User: The target is a cupin domain-containing protein from Micrococcales, and the binder is a nanobody. Residues are numbered sequentially along each chain.
Target sequence: MNIEPVLPTTKNPPERFAGDVWLDPIAMPHEEGQTMVVATVRFAPGARTAWHSHEYGQYLRVTQGIGRFGTRDGKIIEVHPGQTLYTPPGEEHWHAAAPGCFMEHIAMLQNGEDPSTLQRARHPRLRPRREGHGSP
Starting nanobody sequence: QVQLVESGGGLVQAGGSLRLSCAASGSIRSAVFLGWYRQAPGKQRELVAAIIVGLFTDYADSVKGRFTLSRDNAKNTVYLQMNSLKPEDTAVYYCNVEYRDEYWGQGTQVTVSS

Folding the sequences together gives this model.
Amino acid sequence: MNIEPVLPTTKNPPERFAGDVWLDPIAMPHEEGQTMVVATVRFAPGARTAWHSHEYGQYLRVTQGIGRFGTRDGKIIEVHPGQTLYTPPGEEHWHAAAPGCFMEHIAMLQNGEDPSTLQRARHPRLRPRREGHGSP
Amino acid sequence: QVQLVESGGGLVQAGGSLRLSCAASGSIRSAVFLGWYRQAPGKQRELVAAIIVGLFTDYADSVKGRFTLSRDNAKNTVYLQMNSLKPEDTAVYYCNVEYRDEYWGQGTQVTVSS
């Protein structure tokens, strides 16, 4: 057994997210047949992901701040530190920090050989306050 | 230390297809970034497609819907399937893989004639 090395932080692709989001790997597969991926995901205030889904579903544990998570049917769930959200396989969703809040969650999932593709949303994204100081 | 060898570049007519391969000398399963960049003459290097933290695959807007990134963990190989090629896709394509350290291939030329 070994202590895992610290892995590099990855910043979100700028055209797929509103605002700034950082991903810090916690666990990546080592051996053939392993599929577990765990990462810390940190959201600046007002930041959010694009719509996406995961083939085997995903657990999201909020560790700091307040999260908001939405599905295609218009449901929005507010999640607080210590709570864990489960997204079923194939369910499209987005993650965001609640308005005016930082948010951090752990993402835990099984990863296939072809990870989920971030969608180029036709959906409205909340614009950064600096650009228009208001939602579209 | 990981070595990356690109292959599959060449000359192709507009509307054609090419498949780029990047063979790694070590496991790609644990990489936190697997991707392809390109650089056209006189242009800055740009990201084309990437697998990010094993969570997401992302594409540049200019290639989305035409290019598909995939990998074969058993062969330690990353692929870029390029369809509906345009003259604007002409560039040197570089494979990039990051673990703790970042590794680059030497590049493969793709030329799309009109």

Expert: One caution applies throughout: the structures and binding effects discussed here are plausible, but all are computed predictions, not measurements.

User: The first mutant carries R29E/I52Y/T57H. What happens?

Expert: In the starting design, R29 in CDR1 lies against P29, E31 and E32 of the target. In CDR2, I52 sits on the target's T10 and P13, while the backbone of T57 hydrogen-bonds with the backbone of S116 and L118. The mutant comes out far behind in the prediction, so the starting design remains the best design so far. The model finds no trustworthy placement for the new side chains. One likely factor is charge, since E29 would put a negative group near two target glutamates, but the three replacements can't be separated.

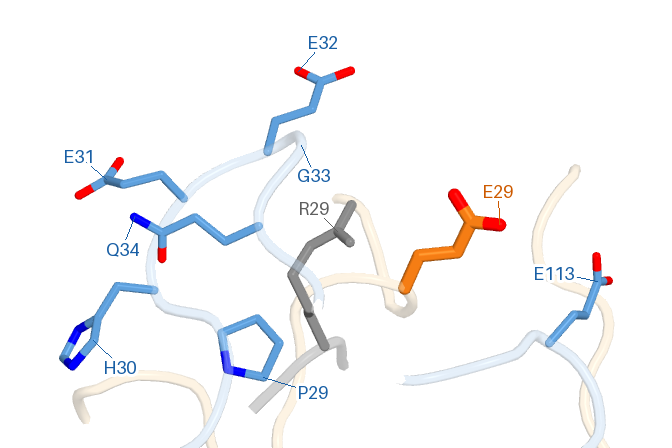
Close-up of R29E, with the old side chain in gray, the new one in orange and target residues including P29, E31 and E32 in blue. Only one of the repeated predictions is pictured each time, with dashes for its possible hydrogen bonds; the description keeps to bonds found in a majority of the models.

User: And R29K/V32F, again on the starting design?

Expert: R29 has the contacts just described, and V32, also in CDR1, packs against the target's L7, P8 and P25. Predicted binding is weaker than for the best design so far, which stays in place. Neither K29 nor F32 gets a reliable position. Lysine keeps the positive charge and phenylalanine stays nonpolar, so simple chemistry doesn't explain the drop.

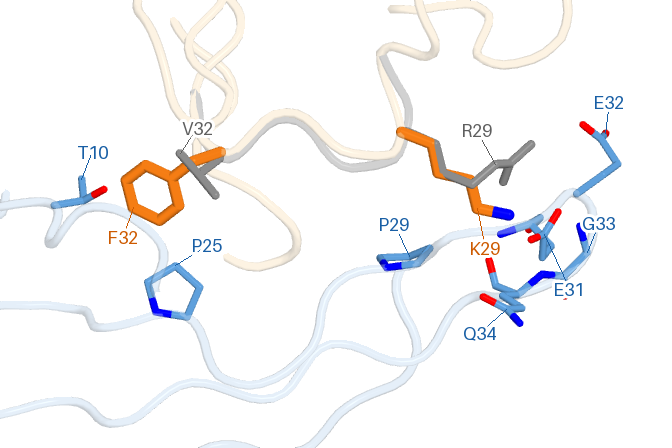
Close-up of R29K and V32F, with the mutant laid onto the earlier design's pose, near P25, P29, E31 and E32 of the target.

User: Next is V53L/L55I/D58N, all in CDR2. How does it compare?

Expert: Before the change, V53 touches the target's T10 and P25, L55 packs on V37 and L109, and D58 rests on P13 and forms a salt bridge with R16. The mutant is favored by the calculation and becomes the best design so far. L53 now reaches L23 as well as P25, though it leaves T10. I55 keeps V37 and L109 and adds N111. N58 swaps the salt bridge for a hydrogen bond to R16, and the backbone of T57 now bonds to R16 too. The larger L53 probably suits this nonpolar patch, but the gain belongs to the three replacements together.

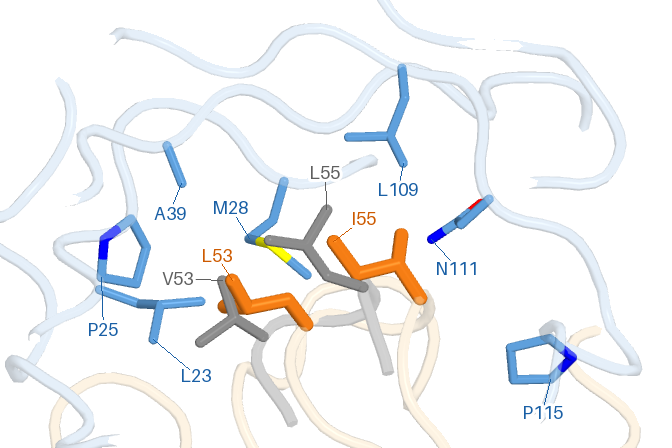
Close-up of V53L and L55I, with L23, P25, V53's and L55's neighbors A39 and L109, and N111 among the target residues drawn.

User: On that new best, what about R29Y/S30I/I52T?

Expert: R29 now touches the target's H30 as well as P29, E31 and E32. S30 only grazes M28 and P29, and I52 sits on T10 and P13. The calculation strongly disfavors this mutant, and the best design so far is unchanged. None of the three new side chains is placed with any certainty. Losing arginine's positive charge beside E31 and E32 may contribute, as may the polar threonine in place of I52.

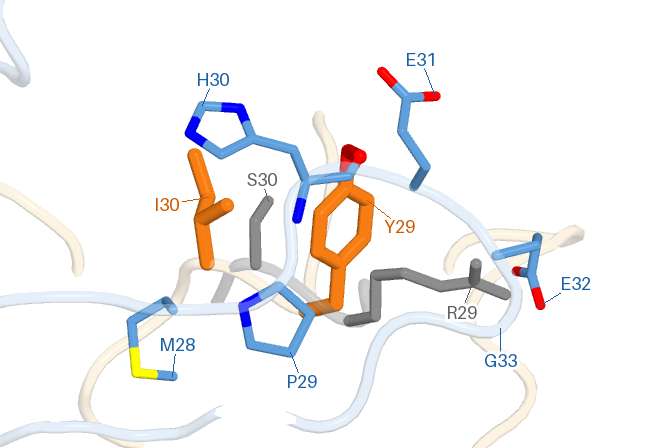
Close-up of R29Y and S30I, with M28, P29, H30, E31 and E32 of the target.

User: R29H/F56H/T57H puts three histidines in at once. Does the prediction accept them?

Expert: F56 packs on the target's L23 and L118, the backbone of T57 bonds to R16, and R29 keeps its contacts with P29, H30, E31 and E32. The mutant falls far behind the best design so far, which is kept. H29 holds on to only P29 and E31, and H56 makes just slight contact with H54 and L118. H57 keeps the backbone bond and adds P115. The thinner contact at 29 and 56 is a plausible reason, with histidine being more polar than phenylalanine at the second site.

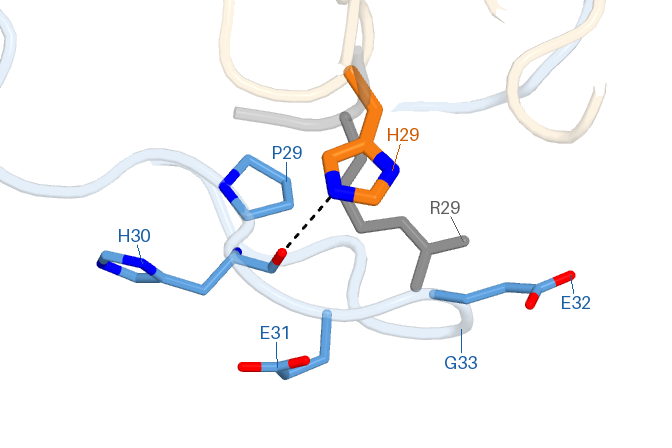
Close-up of R29H, with P29, H30, E31 and E32 of the target.

User: What does R29E/Y99K do?

Expert: R29 is in the same place as before, while Y99 in CDR3 makes only light contact with the target's L7 and P8. Predicted binding is much weaker, and the best design so far stands. Neither new residue has a dependable position. Glutamate near E31 and E32 again suggests charge repulsion, though Y99K may share the blame.

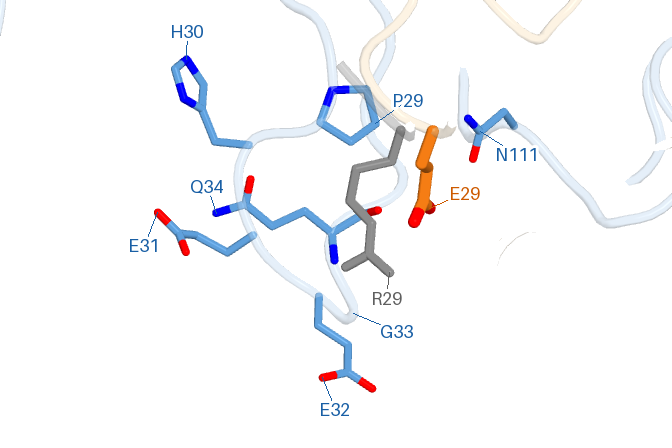
Close-up of R29E, with P29, H30, E31, E32 and N111 among the target residues drawn.

User: Now V32G/F33N/G54Y. Two of these replace nonpolar side chains in CDR1, and the third adds a ring in CDR2.

Expert: V32 packs on the target's L7, P8, P25 and M28. F33 has no steady contact, and G54 lightly touches M28, N111, G112 and P115. This mutant comes out ahead in the prediction and becomes the best design so far. G32 gives up nearly everything but a slight touch on M28. In return, N33 hydrogen-bonds to T10, and Y54 packs on M28, P29, V37 and N111. The binder also shifts a little: S30 now bonds to the backbone of P29, L53 regains T10, and F56 packs on F17. The broad contact of Y54 is a likely contributor, but no replacement is tested alone.

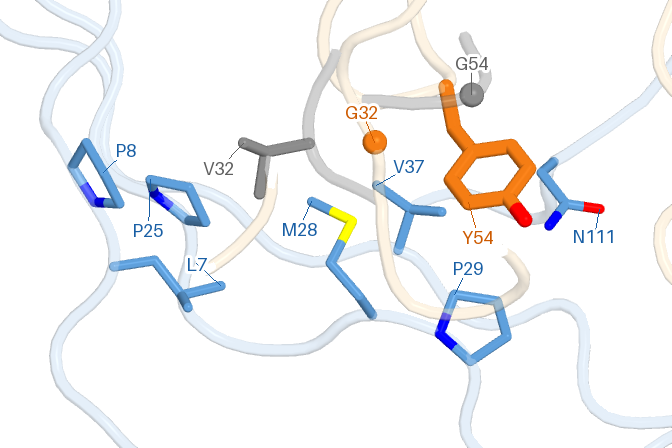
Close-up of V32G and G54Y, with L7, P8, P25, M28, P29, V37 and N111 of the target.

User: From there, G32N/Y54V/T57V?

Expert: G32 barely meets the target's M28, Y54 spans M28, P29, V37 and N111, and T57 makes its backbone bond to R16. The mutant is heavily disfavored by the calculation and isn't carried forward. N32 brushes L7, P8, P25 and M28. V54 loses P29, and V57 only skims R16. The pose moves as well, costing R29 its contacts with P29 and H30, and S30 its bond to P29. Valine is smaller than tyrosine and has no ring, which may be why position 54 covers less.

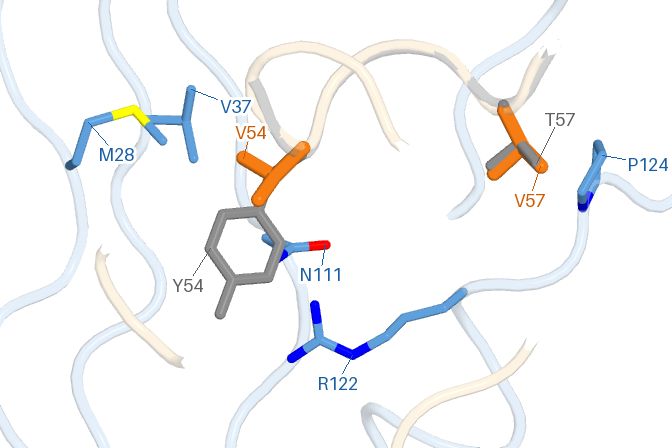
Close-up of Y54V and T57V, with the old binder laid onto the new pose, near M28, V37 and N111 of the target.

User: How does I52E/N58F fare against the same best design?

Expert: I52 packs on the target's P13, and N58 hydrogen-bonds to R16. Predicted binding is far weaker, so nothing changes in the best design so far. Yet the new residues do find partners: E52 touches P13 and F17 and forms a salt bridge with R16, while F58 packs on R16, F17 and A50. The binder sits in a different pose, however, and these local contacts don't explain the loss.

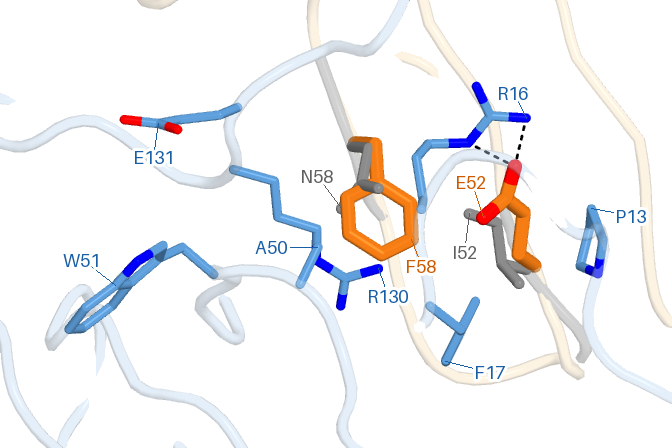
Close-up of I52E and N58F, with the old binder laid onto the new pose, near P13, R16, F17 and A50 of the target.

User: And I52W/L53S/F56I?

Expert: I52 is on P13 of the target, L53 covers T10, L23, P25 and M28, and F56 packs on R16 and F17. The mutant ends up far behind in the prediction, and the best design so far holds. W52 gains R16, but S53 keeps only T10, through a hydrogen bond, and I56 keeps only F17. The pose is different again. A small, polar serine in place of L53 probably leaves nonpolar target surface uncovered, though its share of the loss is unknown.

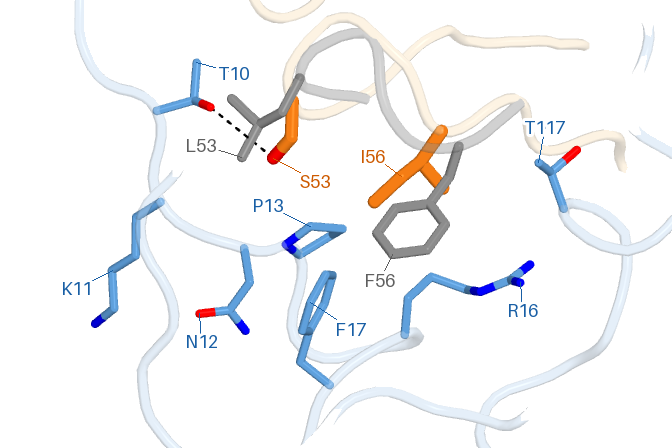
Close-up of L53S and F56I, with the old binder laid onto the new pose, near T10, P13, R16 and F17 of the target.

User: I52L/Y54T/Y59F looks milder, at least at 52 and 59. Is it?

Expert: I52 touches the target's P13, Y54 has its four contacts with M28, P29, V37 and N111, and Y59 packs on L118. The calculation rates this mutant far below the best design so far, which remains. No new side chain is located reliably. Threonine lacks the aromatic ring of Y54, a possible cause. I52L and Y59F are small changes in chemistry, but their effects can't be read separately.

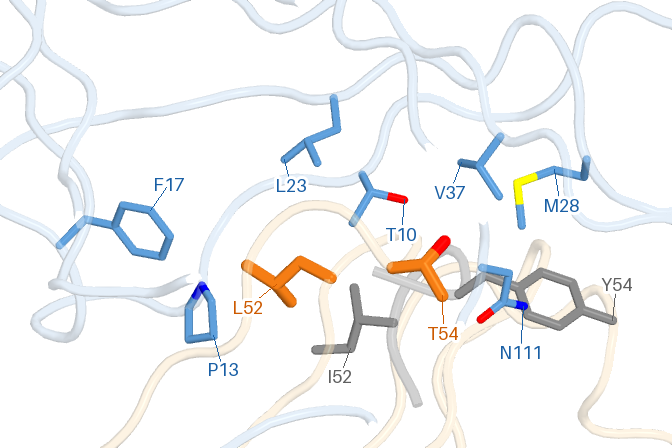
Close-up of I52L and Y54T, with P13, M28, V37 and N111 among the target residues drawn.

User: What if both tyrosines go, as in Y54G/Y99G?

Expert: Y54 has the same four contacts, and Y99 now packs on the target's L7. Predicted binding is weaker, a plain loss rather than a large one, and the best design so far is retained. G54 barely reaches M28 and N111, and G99 only brushes L7 and P8. S30 also loses its bond to the backbone of P29, and L53 leaves T10 and M28. Glycine has no side chain to cover the surface, which fits the lost contact at both sites.

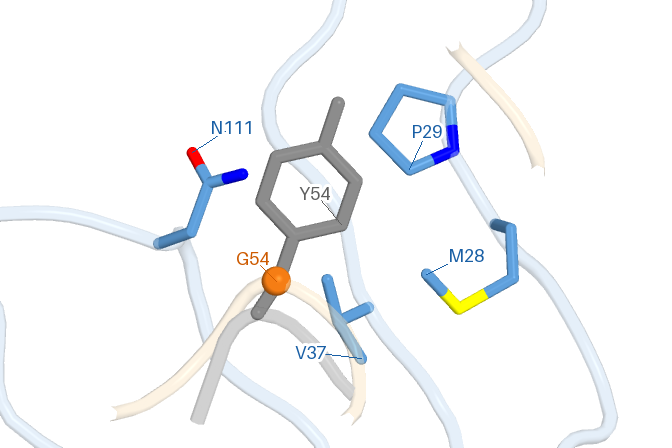
Close-up of Y54G, with M28, P29, V37 and N111 of the target.

User: Next, I55T/N58F/Y99W?

Expert: I55 packs on the target's V37 and L109, N58 hydrogen-bonds to R16, and Y99 rests on L7. The mutant is far behind in the prediction, leaving the best design so far as it was. T55 keeps L109, loses V37 and gains a backbone bond to H54. F58 packs on R16, F17 and A50, as it does beside I52E, and W99 has no steady contact. The pose differs too. Threonine is more polar than isoleucine, which may suit V37 and L109 less well.

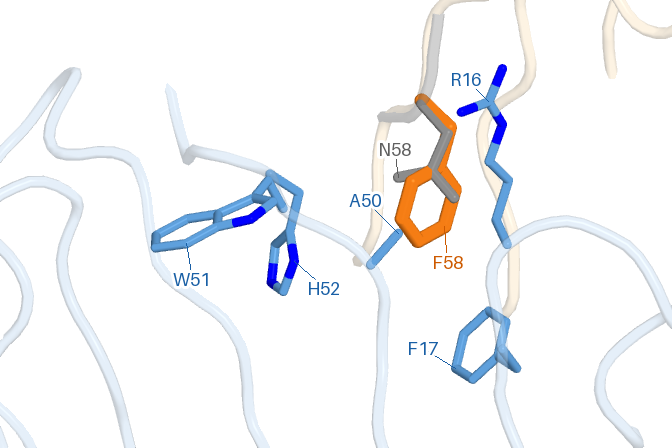
Close-up of N58F, with the old binder laid onto the new pose, near R16, F17 and A50 of the target.

User: R29N/Y59F/Y99N?

Expert: R29 lies along P29, H30, E31 and E32 of the target, Y59 on L118 and Y99 on L7. Binding is predicted to be much weaker than for the best design so far, which is kept. The positions of all three new residues are uncertain. Neutral asparagine can't supply arginine's charge next to E31 and E32, a reasonable partial explanation.

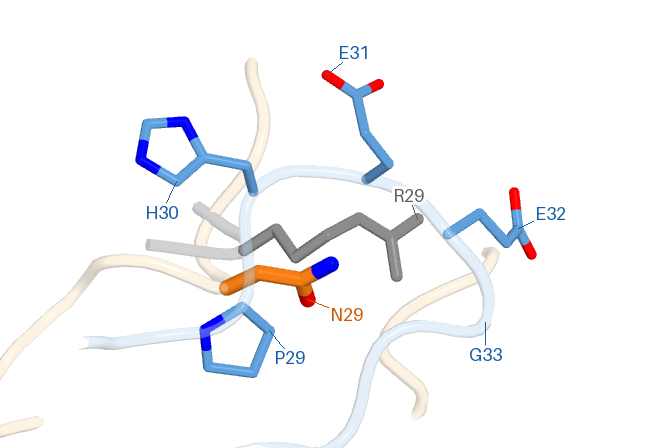
Close-up of R29N, with P29, H30, E31 and E32 of the target.

User: And R29K/Y54T/Y99K?

Expert: R29 and Y99 have the contacts just given, and Y54 still covers the target's M28, P29, V37 and N111. This mutant, too, is strongly disfavored by the calculation, and the best design so far is unchanged. Its new side chains have no settled positions. K29 preserves the positive charge, so charge loss there isn't the answer. The missing ring at 54 is a candidate, but not an isolated one.

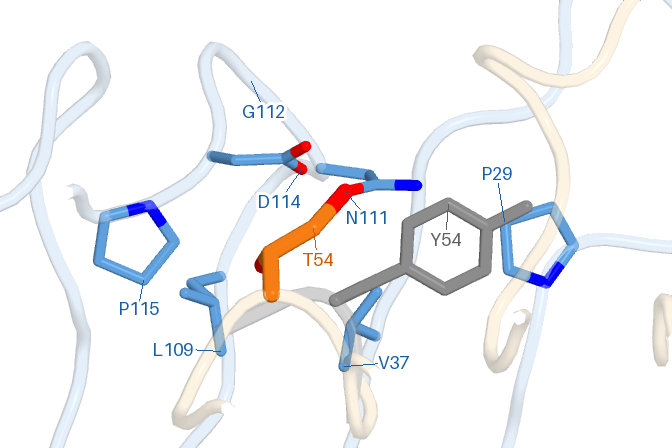
Close-up of Y54T, with P29, V37, L109 and N111 among the target residues drawn.

User: Then G32F/D101K, one replacement in CDR1 and one in CDR3?

Expert: G32 barely touches M28 of the target, and D101 has no steady contact. The mutant is favored by the calculation and becomes the best design so far. F32 packs on L7, P8, P25 and M28, while K101 still touches nothing steadily. S30 adds a hydrogen bond to the target's H30, L53 trades T10 and M28 for A39, F56 gains P115, and R29 gives up P29. The large nonpolar ring of F32 fits this nonpolar pocket and probably helps. The contacts don't show what K101 does.

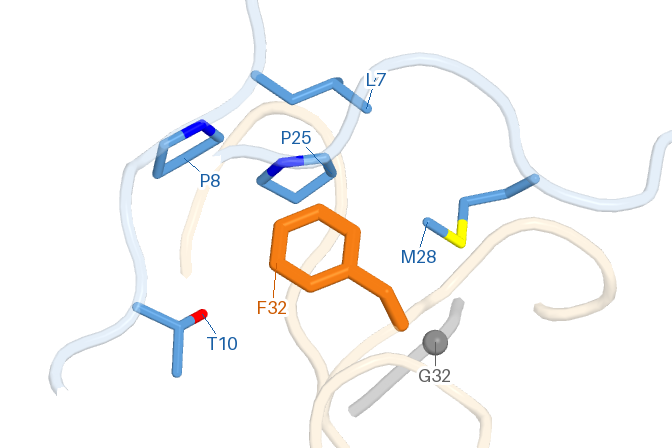
Close-up of G32F, with L7, P8, P25 and M28 among the target residues drawn.

User: No mutants are left. Which design is best overall?

Expert: It is that last mutant. Relative to the start it carries V32F/F33N/V53L/G54Y/L55I/D58N/D101K, and its predicted binding is far stronger, with a confidently modelled interface.
Final nanobody sequence: QVQLVESGGGLVQAGGSLRLSCAASGSIRSAFNLGWYRQAPGKQRELVAAIILYIFTNYADSVKGRFTLSRDNAKNTVYLQMNSLKPEDTAVYYCNVEYRKEYWGQGTQVTVSS

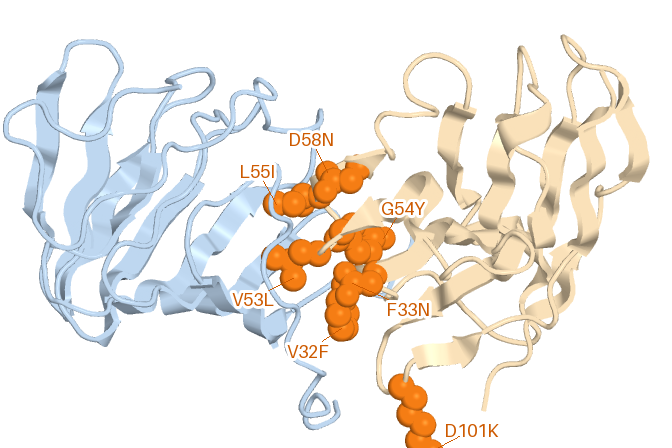
The whole final complex, with the target in pale blue, the binder in pale orange and the side chains that differ from the start as orange spheres.

User: So what does this target want from a binder?

Expert: The predictions favor a mostly nonpolar surface built by CDR1 and CDR2, with a few polar contacts at its edges.

In CDR1, position 32 faces L7, P8, P25 and M28 of the target. Phenylalanine serves well there in the final design, although V32F together with R29K does not help the starting design, so context matters. N33 offers a hydrogen bond to T10. R29 sits beside E31 and E32, where a positive charge makes sense and glutamate looks like a poor choice. Still, every mutant that replaces R29 loses, including those with lysine, and always alongside other replacements. Keeping arginine is the cautious choice, not a proven need.

In CDR2, position 54 favors a broad aromatic side chain: tyrosine covers M28, P29, V37 and N111, and the mutants with valine, threonine or glycine there all fall behind. Positions 53 and 55 favor leucine and isoleucine against nonpolar target residues, while the mutants with serine at 53 or threonine at 55 lose. F56 is best left as a large aromatic, since histidine and isoleucine both appear in losing mutants. I52 rests on P13, and none of its five replacements, from leucine to glutamate, appears in a winning mutant. At 58, asparagine bonds to R16 without needing a charge, whereas phenylalanine appears only in losing mutants with a different pose. T57 contributes through its backbone, and mutants with histidine or valine there also lose.

In CDR3, Y99 adds a smaller contact with L7 and is safest kept. Most of these replacements are tested in company, so each lesson is a lean, not a rule. What to avoid is clearer: negative charge near E31 and E32, and small or polar side chains where the target offers a nonpolar surface.